User: An arginine on a target helix, with another just before it in a loop, marks this site on the thermostable hemolysin from Sphingomonas. What does the starting 65-residue minibinder put against it?

Target: MQAAAVRQLIERRYAIVHGAVPAVEYPHFCVVDPGGRKGPSAALGFRVASTERLFLEDYLDDPIEAVVSSAFGRAIDRRRIVEIGAHASDRSRATIALWARTARHLDGVADVAVAVLTEPLRSMFARLGISILEICDADPSRLPNGAEKWGQYYDQSPRVCAGLIAPARPKLAGFDDGLVGICA

Starting binder: DNDEEKDELFDILLEILDAKDKEGAKKFVKKLQKLIKEAKKKGRDPSFIRFLKAMIETLKNFLKQ

In silico complex, binder last:
Amino acid sequence: MQAAAVRQLIERRYAIVHGAVPAVEYPHFCVVDPGGRKGPSAALGFRVASTERLFLEDYLDDPIEAVVSSAFGRAIDRRRIVEIGAHASDRSRATIALWARTARHLDGVADVAVAVLTEPLRSMFARLGISILEICDADPSRLPNGAEKWGQYYDQSPRVCAGLIAPARPKLAGFDDGLVGICA
Amino acid sequence: DNDEEKDELFDILLEILDAKDKEGAKKFVKKLQKLIKEAKKKGRDPSFIRFLKAMIETLKNFLKQ
């Protein structure tokens, strides 16, 4: 029931913004509802990198643990890496509340979050002083079906990014402001 | 309502930060401090006060740059 509602939110927002319907294939999700509105206002999916290939590894020449370890200059275990994806939101405050809730949920579970972030979302994080390391463009030619399933998504300059969960938490925590939300 | 107010305040924060408007940031800190005092007097939800404090902290960090 809740998974279907989250999928519907993601599909609706993706259709509005990008003109396409992405597959929602994450085993776990976070969702927030800022109150006074019908249904959830922002959602994302996540998976731990321990025993499964990440979606965004299709954009990379090396496994995510090698890429992340190189980027941060120290060995980072694949079991401490989480991929965040399928992000959808209908407004900026719901977005930041969602990421704050997600960071709180994942702290202690993982050290590094990796995600493909569009330019608007990267810009919002930068404006809020949240440190995000940009690794590379999310080149659609590397996907099995190219950009066809994603519509206009690639017009927003998506990039593979990485961030440290624990240092980001203090900058996000106040924006997790008591909204009704679930991480499962 | 409370949710709409939070959205409006957050959008103002993002505008100030995007424009790198240091004078606007200083003025907005003062406005947010006043709102916190008013919210405490009215006994508003503690989460609203935490939200306002987070906005102030963000602005103060921006002003240090």

Reply: That arginine is R93, and its neighbor is R91. Binder helix 1 runs past both and on toward the target's M124, R127 and L128, while binder helix 3 faces the target loop around F175. All structures and binding effects here are computed and await testing by experiment.

User: Take F10Y+D11Y in helix 1. The binder's F10 packs against the target's S92, R93, I96, L128 and F175, while D11 only grazes S92. What happens?

Reply: Predicted affinity decreases, so the start remains the baseline. Y10 and the binder's L14 both lose L128, and Y11 finds no steady partner. A hydroxyl may suit this largely nonpolar patch poorly, though the substitutions are not separated.

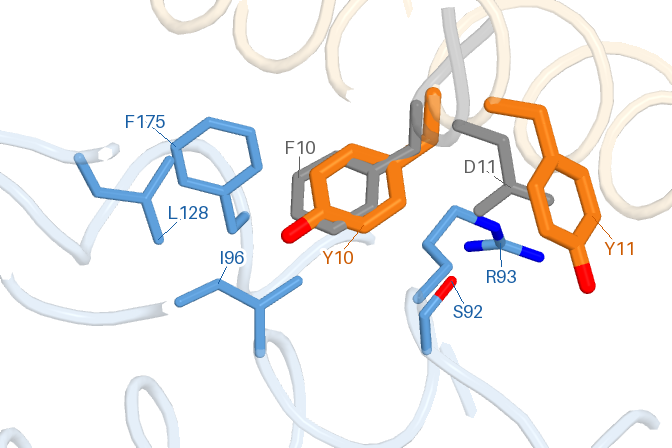
F10Y+D11Y beside target S92, R93, I96, L128 and F175, with old side chains gray, new ones orange and target residues blue. Only one of the repeated predictions is pictured each time, with dashes for its possible hydrogen bonds; the text goes by what most predictions agree on, which may be fewer bonds.

User: What about D3S+K6M? The binder's D3 touches P34 and forms salt bridges with R91 and R93. K6 pairs with D177 but lies against the like-charged R93.

Reply: Predicted affinity increases, and this design becomes the baseline. S3 hydrogen-bonds to both arginines and the backbone of the target's P34 and G35. M6 gives up the salt bridge but still packs on R93. A small hydroxyl that fits the loop and relief from charge repulsion could each contribute.

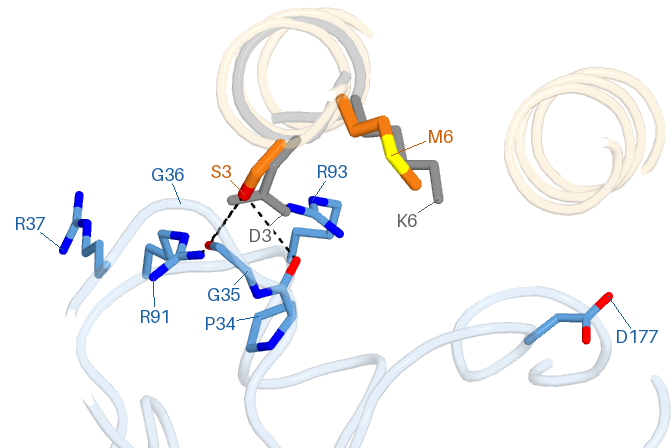
D3S+K6M with target P34, G35, R91, R93 and D177.

User: And S3N+M6D+D7W? S3 and M6 make those contacts, and the binder's D7 forms salt bridges with R91 and R93.

Reply: Predicted affinity decreases sharply. The binder shifts, leaving N3 against S92, D6 paired with R93, and W7 on R91, S92, I96 and M124. The new packing apparently cannot replace the original polar network.

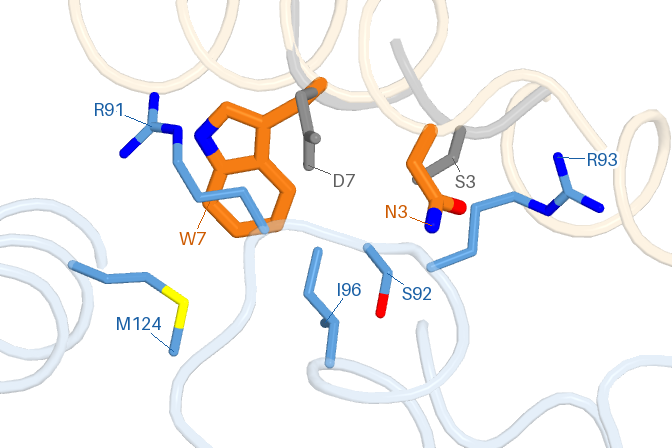
D7W and S3N near target R91, S92, R93, I96 and M124, with the old binder laid onto the new pose.

User: Consider L13F+L17M+A54G. The binder's L13 brushes L128, L17 rests on R127 and L128, and A54 in helix 3 meets G174 and F175.

Reply: The result is a decrease in predicted affinity. F13 reaches L128, but binder positions 10, 14 and 17 all lose it, and G54 hardly touches the loop. The larger ring may displace its neighbors, while glycine removes a packing methyl and tends to destabilize helices.

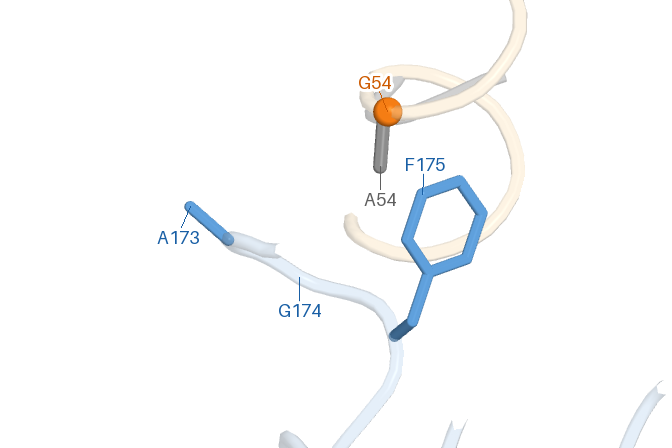
A54G opposite target A173, G174 and F175.

User: How does D7Q+S47V+F51I fare? D7 pairs with the arginines. In helix 3, S47 skims D177 and G178, and F51 packs on R93 and F175.

Reply: Predicted affinity decreases by a large margin. Q7 makes hydrogen bonds to S92 and the R93 backbone, but no salt bridges. V47 and I51 lie against D177, and the binder's S3 loses G35. Losing both the charge and the aromatic ring near R93 is a plausible cause.

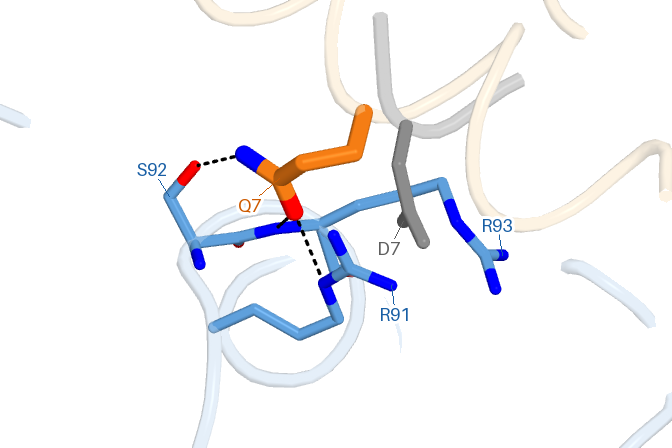
D7Q with target R91, S92 and R93.

User: Suppose the design is S3N+F51W+T58D. S3 holds the P34 loop and the arginines, F51 meets R93 and F175, and T58 lies at the edge of L128 and F175.

Reply: There is a large decrease in predicted affinity. No reliable binding arrangement emerges, so contacts cannot explain it. Added bulk at 3 or 51, or a charge near nonpolar L128, might be responsible.

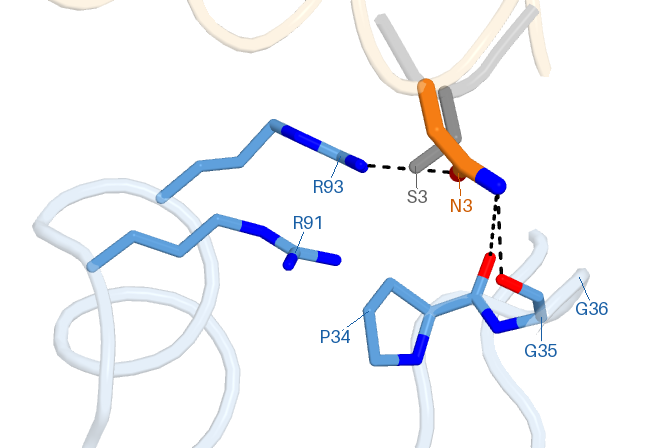
S3N near target P34, G35, G36, R91 and R93.

User: What of D1S+D18G+K37A? The binder's D1 grazes G35 and G36, D18 forms a salt bridge with R127, and K37 in helix 2 has no steady target contact.

Reply: Predicted affinity increases, making this the baseline. S1 and A37 have no stable partners and G18 scarcely meets R127, but the backbone of the binder's L14 now hydrogen-bonds to that arginine. Removing the aspartate may let R127 reach the helix backbone, although no single substitution can take the credit.

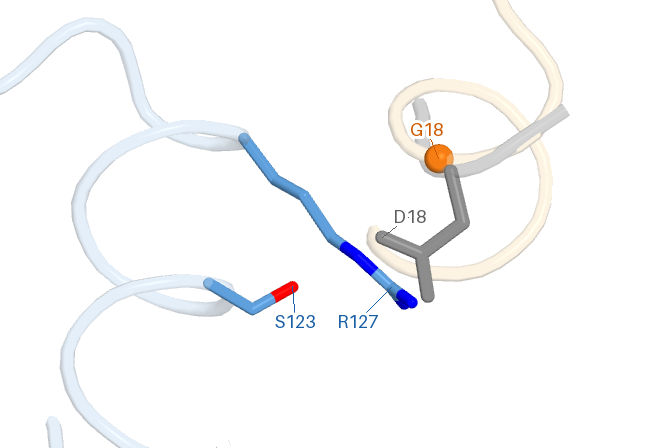
D18G beside target S123 and R127.

User: And L14E+R50Y? Besides that backbone bond, L14 packs on M124 and L128. The binder's R50 forms a salt bridge with D177.

Reply: Here predicted affinity decreases steeply. E14 bonds to S92 and pairs with R127, Y50 merely brushes G174, and the binder's L17 loses L128. The new polar contacts probably fail to repay the lost hydrophobic packing and D177 pairing.

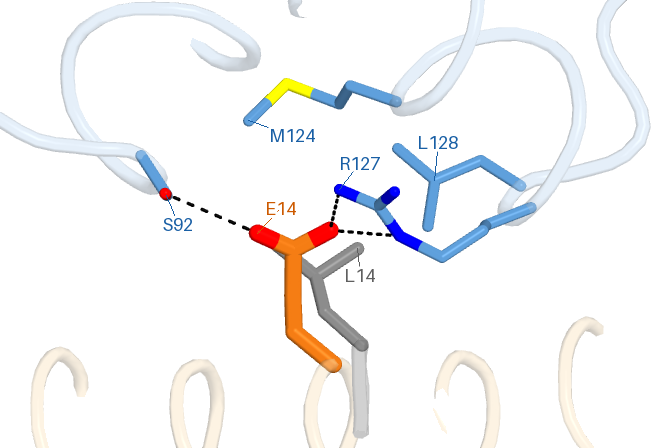
L14E among target S92, M124, R127 and L128.

User: How about L14M+G18S+A54V? L14 sits on M124 and L128, G18 is just within reach of R127, and A54 lies on G174 and F175.

Reply: This design decreases predicted affinity. M14 and V54 keep their packing partners and S18 touches R127, but the backbone bond at 14 disappears and L17 loses L128. Slightly larger side chains may disturb a close fit.

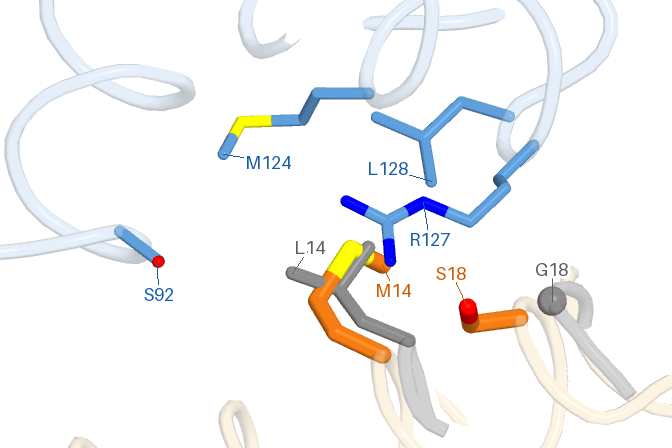
L14M+G18S with target S92, M124, R127 and L128.

User: Take S3D+L14M+M55Q. S3 bonds to the P34 loop and R93, L14 contacts M124, R127 and L128, and the binder's M55 lightly touches F175.

Reply: Predicted affinity decreases greatly, and the binder has no dependable placement. Since L14M is compatible with a defined interface in the previous design, the other substitutions or the combination may be the cause.

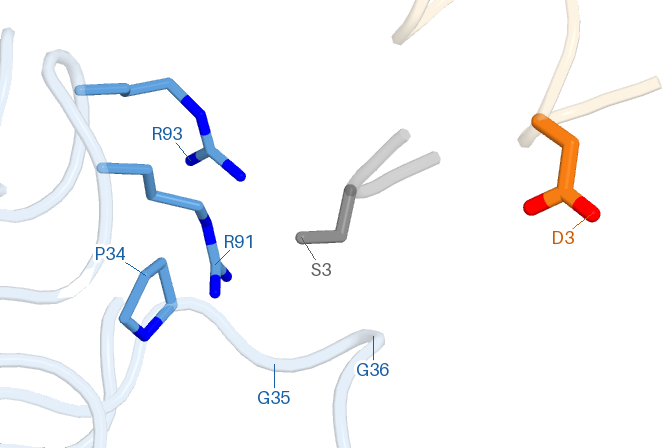
S3D near target P34, G35, R91 and R93, with the variant laid onto the earlier design's pose.

User: What does S3D+G18D do? It restores the starting aspartates where S3 bonds to the loop and R93, and where G18 grazes R127.

Reply: Predicted affinity decreases. D3 pairs with R91 and R93, and D18 with R127, but the bonds to the target's P34 and G35 and from the L14 backbone vanish. At these positions, backbone hydrogen bonds seem to be worth more than salt bridges.

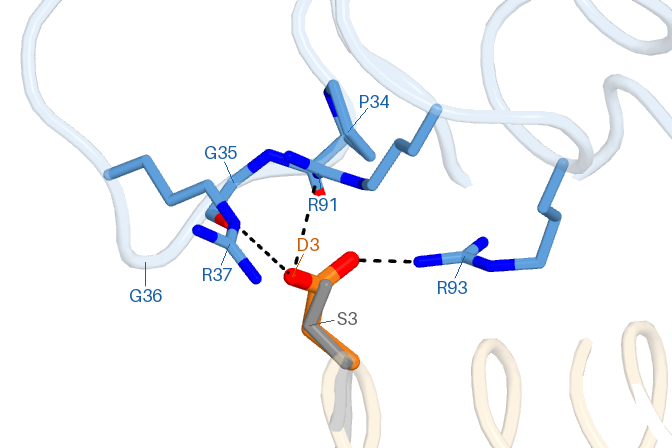
S3D beside target P34, G35, R91 and R93.

User: And F51Y+A54Y in helix 3? F51 packs on R93 and F175, and A54 on G174 and F175.

Reply: A decrease in predicted affinity follows. Both tyrosines keep those partners, Y51 adds D177, and Y54 bonds to the backbone of the target's K171. The binder's L17 loses L128, however, so extra bulk here may unsettle helix 1.

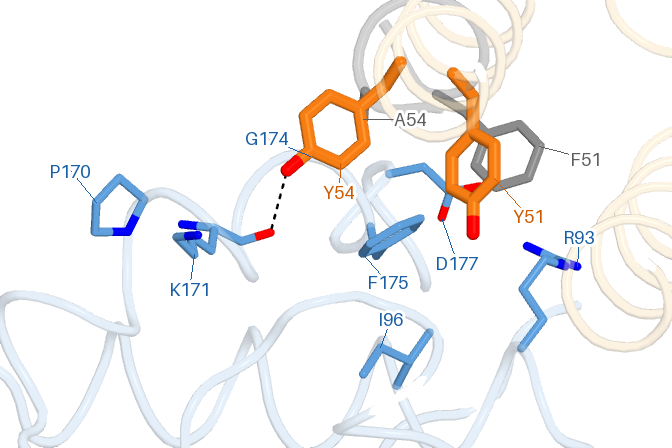
F51Y+A54Y with target R93, K171, G174, F175 and D177.

User: Consider F10M+T58N. F10 spans the patch from S92 and R93 to I96, L128 and F175, and T58 rests on L128.

Reply: Predicted affinity decreases markedly, with no trustworthy pose from which to read contacts. Flexible methionine may fill the patch less well than a ring, and asparagine offers L128 less nonpolar surface.

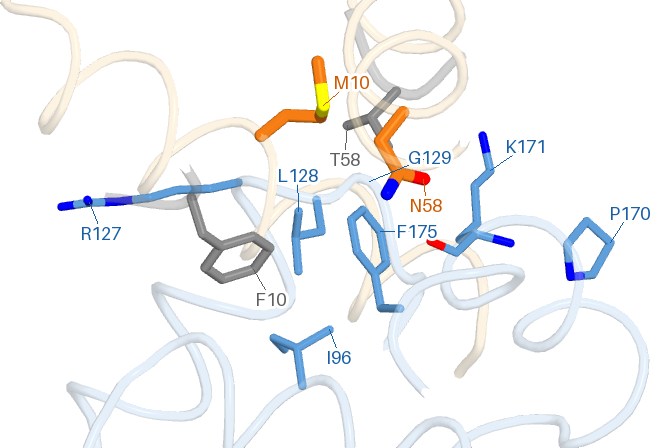
F10M+T58N near target I96, L128 and F175, with the variant laid onto the earlier design's pose.

User: What about F10D+L17H+M55Y? F10 occupies that same patch, L17 lies on R127 and L128, and M55 skims F175.

Reply: The design brings a large decrease in predicted affinity, and its placement is uncertain. Burying aspartate among I96, L128 and F175 would likely be costly, though the other substitutions may contribute.

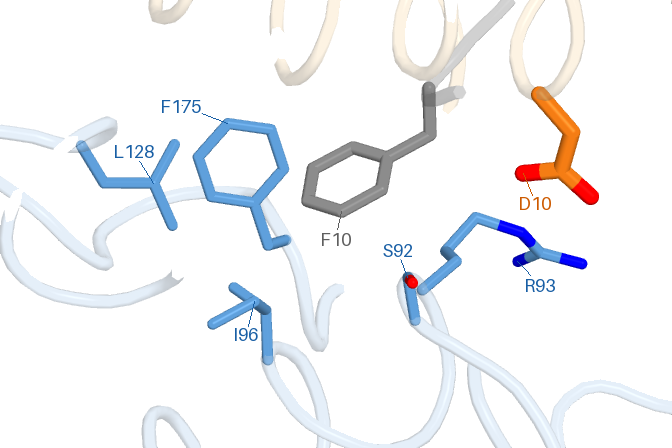
F10D near target S92, R93, I96, L128 and F175, with the variant laid onto the earlier design's pose.

User: How does M6Y+D7S+E15W compare? M6 packs on R93, D7 pairs with both arginines, and the binder's E15 just reaches R127.

Reply: Predicted affinity decreases sharply, leaving no well-defined complex to inspect. Every design that replaces D7 fares much worse, which suggests that its charge matters, but each also changes other residues.

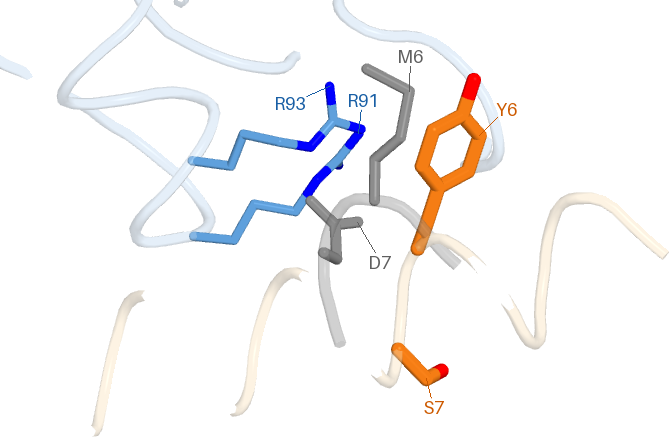
M6Y and D7S near target R91 and R93, with the variant laid onto the earlier design's pose.

User: And E15Q+L17F? E15 brushes R127, while L17 packs on R127 and L128.

Reply: The decrease in predicted affinity is large. Q15 has no steady partner, F17 keeps only R127, and the binder's L14 loses both L128 and its backbone bond. The ring may fit this corner poorly, and losing a negative charge near R127 could add to the cost.

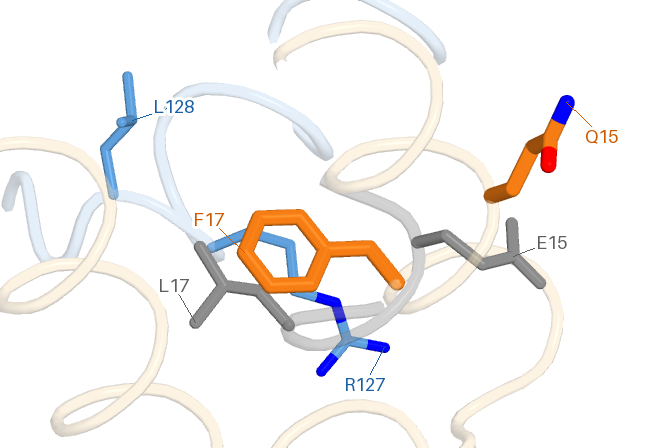
E15Q+L17F beside target R127 and L128.

User: Which design is best overall, and what does this target want?

Reply: The best carries D1S+D3S+K6M+D18G+K37A, with a confidently modelled interface and much higher predicted affinity than the start.

Final binder: SNSEEMDELFDILLEILGAKDKEGAKKFVKKLQKLIAEAKKKGRDPSFIRFLKAMIETLKNFLKQ

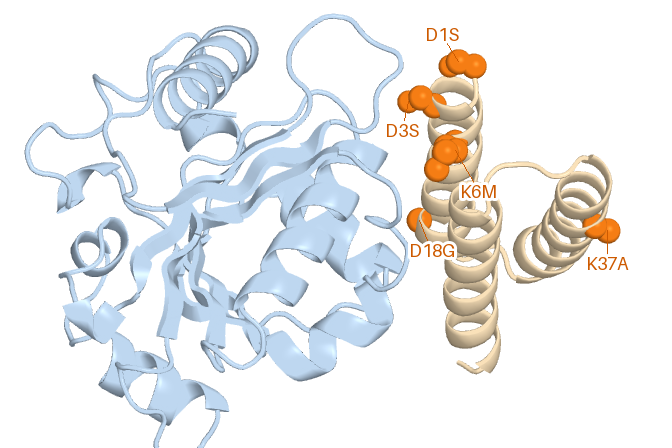
The final complex, with the target pale blue, the binder pale orange and side chains that differ from the start as orange spheres.

Reply: Around the target's R91 and R93, the predictions favor a small hydrogen-bonding serine at binder position 3, uncharged methionine at 6 and aspartate at 7. They favor phenylalanine at 10 against I96, L128 and F175, leucines at 14 and 17 against L128, and glycine at 18, where R127 meets the helix backbone. On helix 3, the preferred set is R50 for the target's D177, F51 for R93 and F175, compact A54 against the loop, and T58 beside L128.

Because the substitutions come in groups, these preferences are inferences. The predictions argue against charges in the nonpolar center, bulk that costs packing on L128, and salt bridges gained at the expense of backbone hydrogen bonds.